# A nanobody against Branchiostoma kinesin light chain

The target was kinesin light chain from Branchiostoma, possibly a single domain of it: MMKAIYGETTTHPNIASSLNNIGKSWSDLGDQREAISYYKQSLKMMKAIYEKAVIYFEQSLKMRKAIYGATTPHPDIAVSLNNIGKCWSDLGDQTKAISYHKQSLKMMKAIDGETTPHPYIASSLNNIGACWSDLGDQRKAISYHEQSLKMMKAIYGETTPHPHIASSLNNIGLCWSDLGDGRKAISYYEQSLKMMKAIYGETTPHPDIAKSLSNIGTCWKHLGNHSKAMWYLKQSLDMMKVIYGDNPEHPDIAKVLNNIRSCKSTLHE

The starting nanobody (VHH), numbered sequentially rather than by an antibody scheme: QVQLQESGGGLVQAGGSLRLSCAASGSLSGVIETGWYRQAPGKQREFVAISYGGRTEYAGSVKGRFTISRDNAKNTVYLQMNSLEPEDTAVYYCNVVDLRGAYWGQGTQVTVSA

The predicted pose of the binder on its target:
């Protein structure tokens, strides 16, 4: 019998999403006071959902520790710790999130050994990296993402094109971009792009390929090469239009269009 | 530790279909990812399909023709292969990932004749 764990909390996410959409409509009409009011209501509702989820996961963790022993390494305890970490990250407390993710990581290493390649350990390292990136420490974020990448290569094959490896390369590229090293960012994005094209097909439309092209274009724009920027941004836009339709309100399409406008303005100067 | 055994491979003509099965020695509850990989003679192993977190991803060469699925009651992972091409000839490996590790099957041969 399947437990309806999501029943009560799923109605709140739908209402929060609807309030965000109403706020966006008011913002598009230029009424920022009304837009802010709806965004605040959405944020309050989402916060209540995650706070309730933390309570349930903490209760589950306490029960699992009582069942398995408070100090006994167990995969179910590691899952509970990771879930709590995700909730704290969603609540915006990245320091607490890191603490829980590190406890989960330590437990998994105690179960399987320090050097055993394991997809769940790789995921935990990636989660810690994302938390450090949100705290603004991009060098720590890169260190964790690189550890995750190394582990994923050990799991799936050093030279095997793989969606998880491509995603990890893109995450590292995002961190270098945030550090302001556009050249390193482009190197990682291009590695990810090459891998995704090998996986999905050279010309096959894919959301992650389109996003990587947009990221490369944005990096070239910030490096001052607006001709290269336009080339990548136009390829991204063309692919996004195939995937999402000609929808200028789509967040990713809107971002690319803004970057294209910026490049055209500079090129005319 | 979970042991995996693939079956359902064999010889098939181009355009035909096969269903590969991957029987697990233990429960698939707690499994976070299932996948299929293949290795043709003289080539490196390549990604075919994965299912994780409610998502599926396929290699471009098989998308629309292959479908990954599983049956938790039977502790079995499946790969339905339709519209087979000679380029699909390979040893196919099942992969299962849970919280304790990644497990690989021994492989099953698929041969697609022109």
């Amino acid at each position: 019998m399947m437990k309806a764990i999501y029943g009560e909390t799923t109605t709140h996410p739908n209402i929060a999403s609807s309030l965000n959409n109403i706020g966006k409509s008011w913002s598009d009409l230029g009424d920022q006071r009304e837009a802010i009011s709806y965004y605040k209501q959405s944020l309050k509702m989402m916060k209540a959902i995650y706070e309730k989820a933390v309570i349930y996961f903490e209760q589950s963790l306490k029960m699992r520790k009582a069942i398995y022993g408070a100090t006994t390494p167990h995969p179910d305890i590691a899952v509970s710790l990771n879930n709590i970490g995700k909730c704290w990250s969603d609540l915006g407390d990245q320091t607490k999130a890191i603490s829980y993710h590190k406890q989960s990581l330590k437990m998994m290493k105690a179960i399987d050994g320090e050097t055993t390649p394991h997809p769940y350990i790789a995921s935990s390292l990636n989660n810690i990296g994302a938390c450090w990136s949100d705290l603004g420490d991009q060098r720590k974020a890169i260190s964790y993402h690189e550890q995750s990448l190394k582990m994923m290569k050990a799991i799936y094959g050093e030279t095997t094109p793989h969606p998880h490896i491509a995603s990890s390369l893109n995450n590292i590229g995002l961190c270098w971009s945030d550090l302001g090293d556009g050249r390193k960012a482009i190197s990682y994005y291009e590695q990810s792009l090459k891998m995704m094209k090998a996986i999905y097909g050279e010309t096959t439309p894919h959301p992650d390929i389109a996003k990587s092209l947009s990221n490369i274009g944005t990096c070239w724009k910030h490096l001052g090469n607006h001709s290269k920027a336009m080339w990548y941004l136009k390829q991204s836009l063309d692919m996004m239009k195939v995937i999402y339709g000609d929808n200028p309100e789509h967040p990713d399409i809107a971002k690319v269009l803004n970057n294209i406008r910026s490049c055209k303005s500079t090129l005319h100067e | 530790q979970v042991q995996l055994q693939e079956s359902g491979g064999g010889l098939v003509q181009a355009g035909g279909s096969l269903r590969l099965s991957c029987a697990a020695s233990g429960s698939l509850s707690g499994v976070i990812e299932t996948g299929w990989y293949r290795q043709a003679p003289g080539k490196q192993r390549e990604f075919v399909a994965i299912s994780y977190g409610g998502r599926t991803e396929y290699a471009g060469s098989v998308k629309g023709r292959f479908t990954i699925s599983r049956d938790n009651a039977k502790n079995t992972v499946y790969l339905q292969m339709n519209s087979l091409e000679p380029e699909d000839t390979a040893v196919y490996y099942c992969n299962v990932v849970d919280l304790r590790g990644a497990y690989w099957g021994q492989g099953t041969q698929v041969t697609v004749s022109a």

All structures and effects on binding described here were computed, and none was measured in an experiment.

## CDR3 and the surface around target His118

Trial 1 combined Tyr52→Thr in the binder's CDR2 with Leu99→Ser and Arg100→Leu in CDR3, and it scored below the starting design. Leu99 had rested against target Pro75, Val79 and Tyr120 and made a backbone hydrogen bond to target His118, whereas serine managed only glancing contacts. Thr52 gave up most of the tyrosine's contact with target His164, while Leu100 preserved the arginine's interactions. Lost packing was a plausible cause, though no single swap could be blamed.

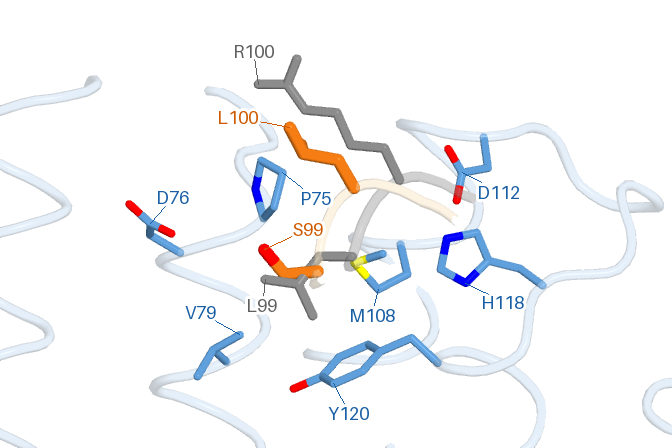
Leu99→Ser and Arg100→Leu near target Pro75, Val79, His118 and Tyr120, with old side chains gray, new ones orange and target residues blue. Dashes in these pictures mark polar contacts in a single prediction; the text counts only contacts that most of the models share.

Trial 2 paired Leu99→Ser with Leu28→Ile and Ser29→Leu in CDR1. Predicted affinity was about unchanged, so the start remained the incumbent. Binder position 28 stayed off the target, Leu29 only brushed target Asp76, and Ser99 again lost the leucine's packing. Unless the CDR1 swaps compensated, Leu99 was dispensable, which pointed to position 52 or 100 as the trouble in trial 1.

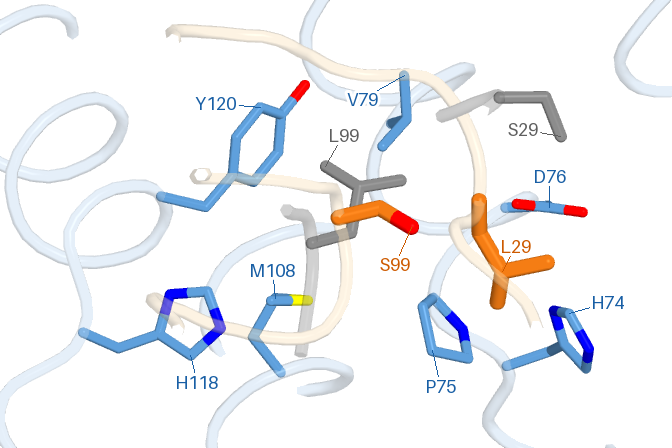
Leu99→Ser and Ser29→Leu with target Pro75, Asp76, Val79 and Tyr120.

In trial 3, Asp98→Leu and Arg100→Thr gave higher predicted affinity, and both were carried forward. Asp98 had only grazed target His118, but Leu98 made a backbone hydrogen bond to it. Thr100 lost the arginine's own backbone bond to that histidine, along with its packing against target Pro75. A leucine side chain cannot form hydrogen bonds, so the benefit may have come from a differently seated loop or from removing a charge near the interface.

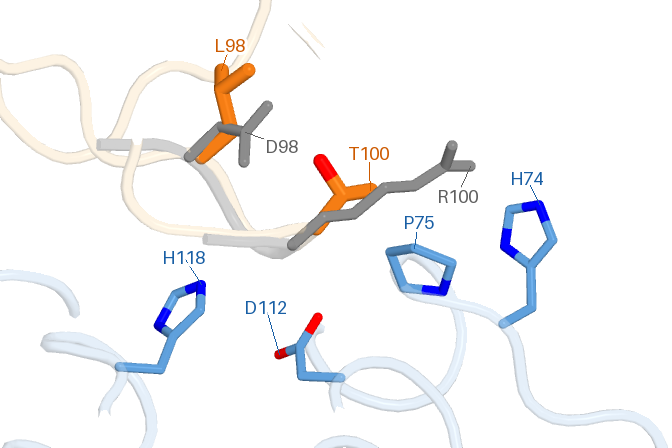
Asp98→Leu and Arg100→Thr beside target Pro75, Asp112 and His118.

## CDR2 beside target Pro163 and His164

Trial 4, Tyr52→Ala with Ala59→Tyr, scored far below the incumbent. Alanine could not reach target His164, where the tyrosine had lain. The new Tyr59 settled against target Ile199, and binder Ile50 picked up target His162, but these gains did not make up the difference. An aromatic ring offers histidine a broad, flat partner, and losing that probably hurt, although Tyr59 may have carried its own cost.

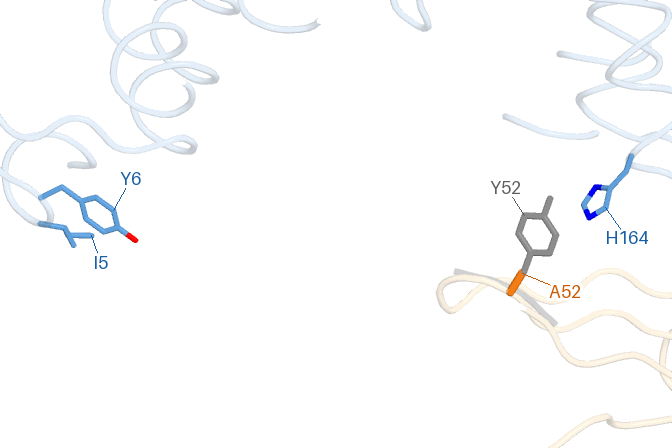
Tyr52→Ala with target Ile5, Tyr6 and His164.

Predicted affinity was lower in trial 5, which made Ile32→Leu, Ile50→Val and Ala59→Gly. Leu32 retained the contacts with target Tyr6 and Tyr120, and position 59 still only skimmed target Ile199. The clearest loss was at position 50, where valine, one carbon smaller, let go of target Pro163. A salt bridge appeared between binder Arg55 and target Glu8 without rescuing the design.

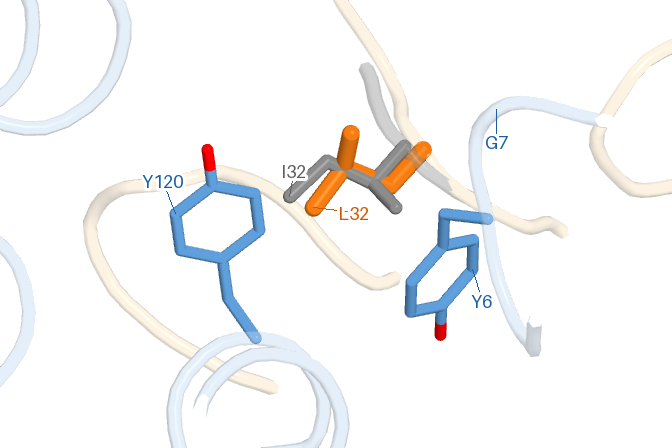
Ile32→Leu next to target Tyr6, Gly7 and Tyr120.

## CDR3 and CDR1 near target Pro119 and Tyr156

Trial 6 made the single swap Val97→Leu, which scored above the incumbent and was kept. Valine had contacted target Pro119, and the longer leucine held that contact while also reaching target Tyr156. Spanning the two rings probably buried more nonpolar surface. Other binder residues adjusted too: Ile32 gained packing against target Pro119 as Ala102 lost it, and Ile50 shifted from target Pro163 to His164.

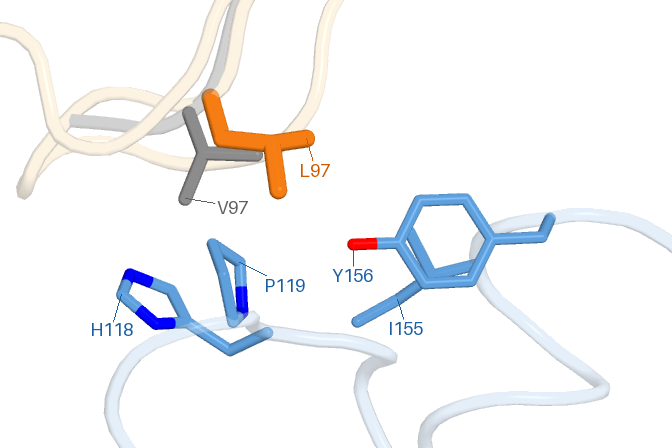
Val97→Leu among target His118, Pro119, Ile155 and Tyr156.

With Ile32→Leu and Ala102→Leu, trial 7 had far lower predicted affinity. Ile32 had sat against target Pro119 and Tyr120, while Leu32 made only faint contact with target Tyr6 and Tyr120. The extra bulk at position 102 bought no firmer hold on target Ile155. Binder Glu57 gained a hydrogen bond to target His206, but binder Leu97 lost target Tyr156, suggesting that the pair had disturbed the neighboring packing.

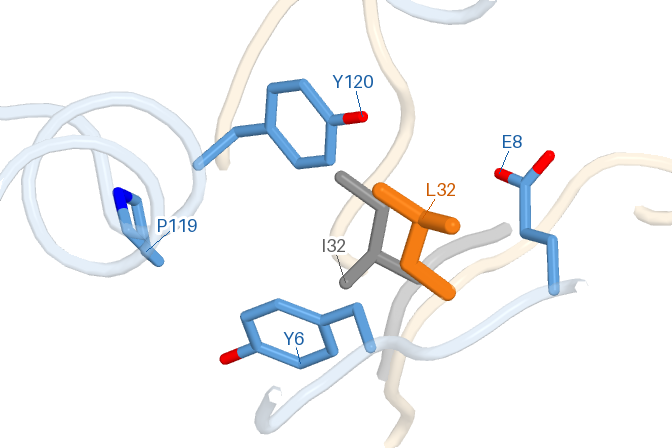
Ile32→Leu with target Tyr6, Glu8, Pro119 and Tyr120.

Trial 8 introduced Val31→Ala, Asn95→His and Thr100→Arg, the last restoring the starting residue. It scored above the incumbent, and all three swaps were carried forward. Asn95 had hardly met target Tyr156, whereas His95 lay against both Ile155 and Tyr156 and hydrogen-bonded to the Ile155 backbone. Histidine suited this spot by offering a ring and a polar group together. Where Thr100 had only brushed target His118, Arg100 stretched along target Pro75, Met108 and His118 and formed a salt bridge with Asp112.

Binder position 31 had no lasting contact before or after. Elsewhere, binder Glu33 added packing against target Tyr156, binder Leu97 reached target Ile155, and binder Ile32 loosened from target Pro119. Binder Leu99 traded its interactions with target Val79 and His118 for a backbone-to-backbone hydrogen bond with Tyr120. His95 and Arg100 both looked useful, but their contributions could not be separated.

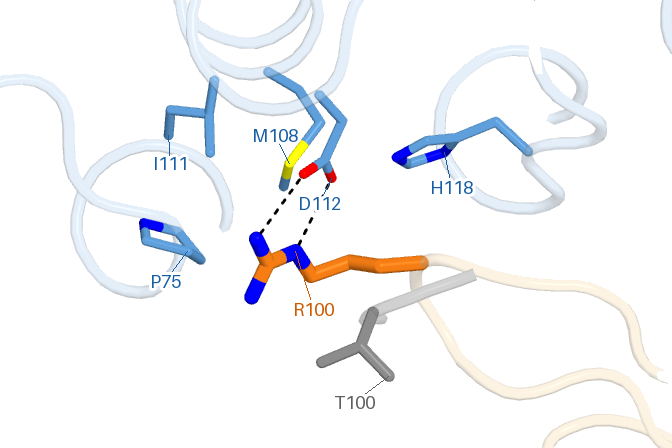
Thr100→Arg with target Pro75, Met108, Asp112 and His118.

## CDR1, CDR2 and the surface around target His164

In trial 9, Glu33→Thr alone scored far below the incumbent. The glutamate had hydrogen-bonded to both target Tyr156 and His164, besides leaning on the tyrosine. The variant could not be placed reliably on the target, so its contacts were unknown. Presumably a short, neutral threonine could not span two partners as the carboxylate had.

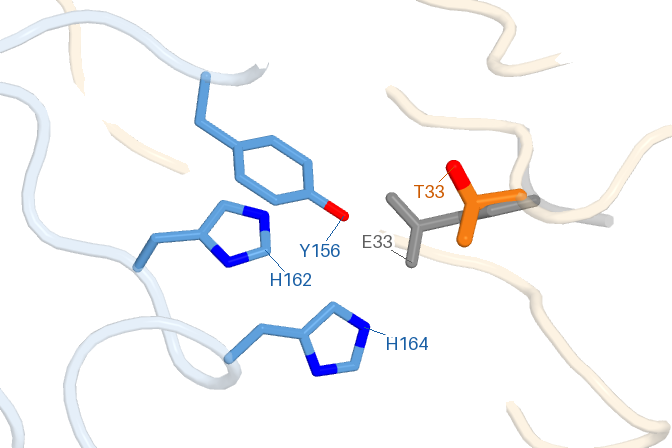
Glu33→Thr laid onto the incumbent's pose, with target Tyr156, His162 and His164.

Trial 10 brought together Ile50→Arg, Tyr58→Ser and Arg100→Lys, and predicted affinity was far lower. No trustworthy arrangement of the complex emerged, leaving only the old contacts to reason from. A long, charged arginine may have fitted badly where Ile50 had met target His164. Lysine kept the charge at position 100 but might not have reproduced arginine's packing, while Tyr58 had been only marginally in touch with target Tyr200.

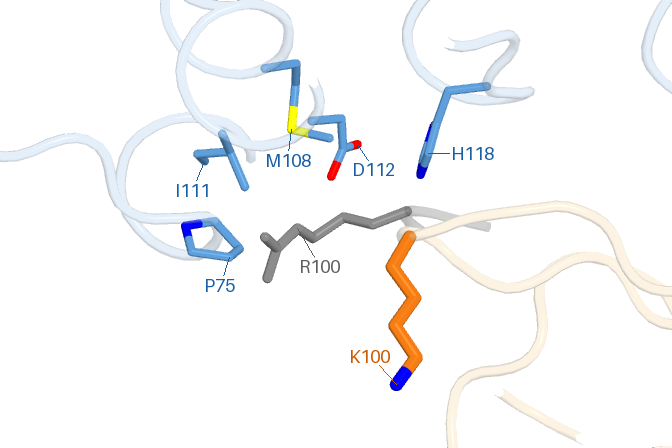
Arg100→Lys near target Pro75, Met108, Asp112 and His118.

Tyr52→Ser and Tyr58→Met put trial 11 below the incumbent. Serine lost the contact with target His164, while Met58 grazed target Tyr200 much as tyrosine had. Binder His95 and Leu97 both lost their packing against target Ile155, although binder Arg100 gained a backbone hydrogen bond to target His118. Once again, a smaller residue at position 52 accompanied a drop, consistent with a role for the ring.

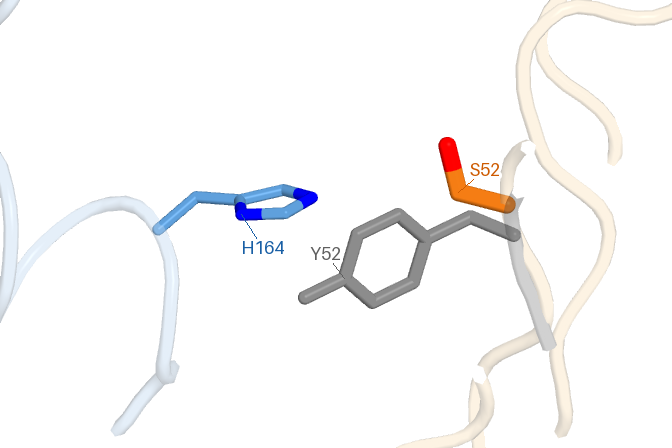
Tyr52→Ser beside target His164.

Trial 12 changed only Ile50→Thr, and its predicted affinity was far lower. Isoleucine had pressed against target His164, and the variant's position on the target was uncertain. Threonine shares isoleucine's branching but is smaller and polar. Together with the valine and arginine variants, this suggested that the site needed both the size and the hydrophobic character of isoleucine.

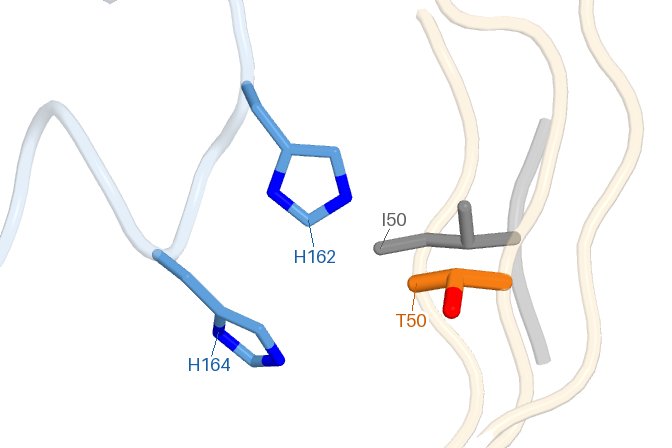
Ile50→Thr with target His162 and His164.

Glu33→His, the sole swap in trial 13, scored far below the incumbent. It yielded no dependable model of the complex in which to look for the bonds to target Tyr156 and His164. Histidine and threonine can both form hydrogen bonds, so polarity alone was apparently insufficient. Glutamate's reach, its negative charge or its two accepting oxygens probably mattered.

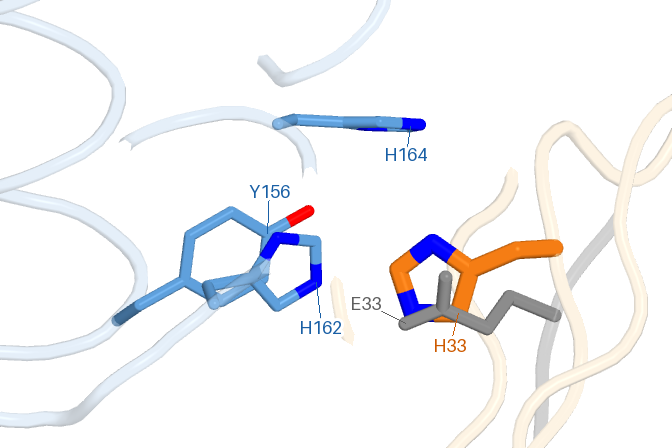
Glu33→His among target Tyr156, His162 and His164.

Trial 14 made Ile32→Thr and scored about level with the incumbent, which stayed in place. By this stage Ile32 only skimmed target Pro119, and threonine made no persistent contact. The same substitution had been very costly at position 50, but here there seemed to be little packing left to lose.

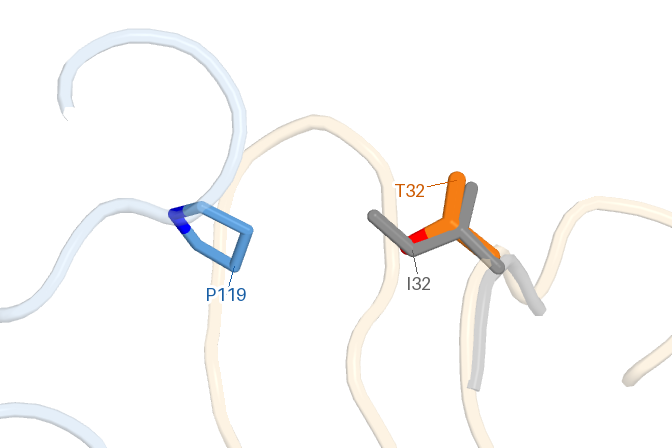
Ile32→Thr near target Pro119.

Predicted affinity was far lower in trial 15, with Tyr52→Arg and Tyr58→Phe. The contacts did not explain this. Arg52 kept the packing against target His164 and added a hydrogen bond, Phe58 still brushed target Tyr200, and binder Leu99 and Arg100 gained packing against target Val79 and Asp112, respectively. Confining a flexible, charged arginine may have cost more than its bond returned, but the missing hydroxyl at position 58 could not be ruled out.

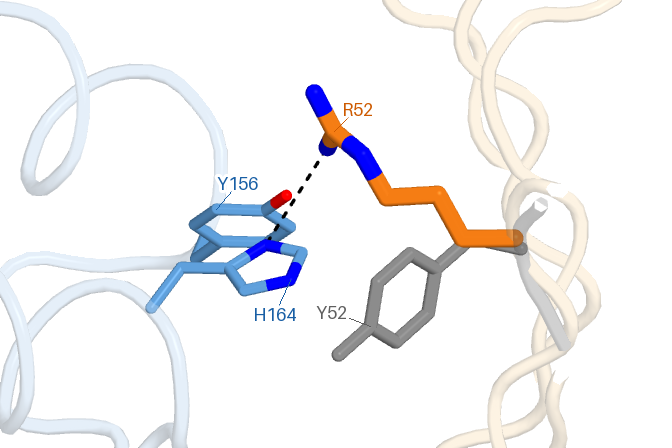
Tyr52→Arg with target Tyr156 and His164.

## The interface as a whole

The best design overall came from trial 8: QVQLQESGGGLVQAGGSLRLSCAASGSLSGAIETGWYRQAPGKQREFVAISYGGRTEYAGSVKGRFTISRDNAKNTVYLQMNSLEPEDTAVYYCHVLLLRGAYWGQGTQVTVSA

It differed from the start by Val31→Ala, Asn95→His, Val97→Leu and Asp98→Leu. Its predicted affinity was far higher, and its interface was modelled with confidence.

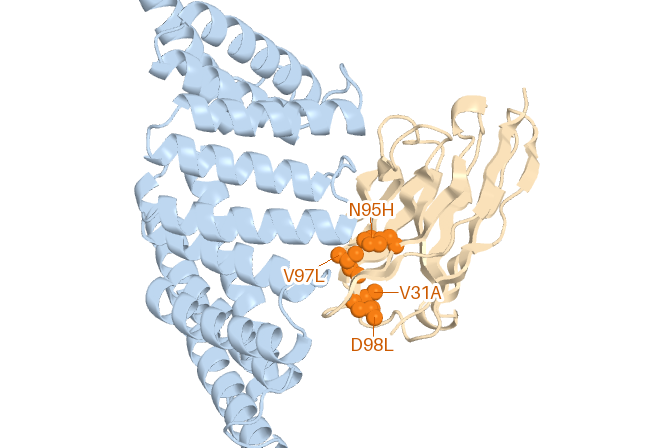
The whole final complex, with the target pale blue, the binder pale orange and side chains that differ from the start as orange spheres.

The predictions favored a binder that covered target Ile155, Tyr156 and His164 closely. The firmest evidence, from single swaps, supported glutamate at binder position 33 for its two hydrogen bonds, hydrophobic isoleucine at 50, and leucine over valine at 97. Tyr52, His95, Leu98 and Arg100 were supported only by combined swaps, and Thr100 had also appeared in an improved design. The binder's framework supplied further, untested contacts: Tyr37 with target His162, Gln44 with target Thr159, Phe47 and the Gly60 backbone with target Ile199, and Trp104 with target Tyr156.

The predictions argued against replacing binder Glu33, making position 50 smaller or polar, or exchanging the ring at 52 for a small or charged side chain. Positions 32 and 99 looked more forgiving, although both designs containing Leu32 scored lower. Extra contacts alone did not ensure higher predicted affinity, and the favored designs added theirs while leaving Glu33, Ile50 and Tyr52 in place.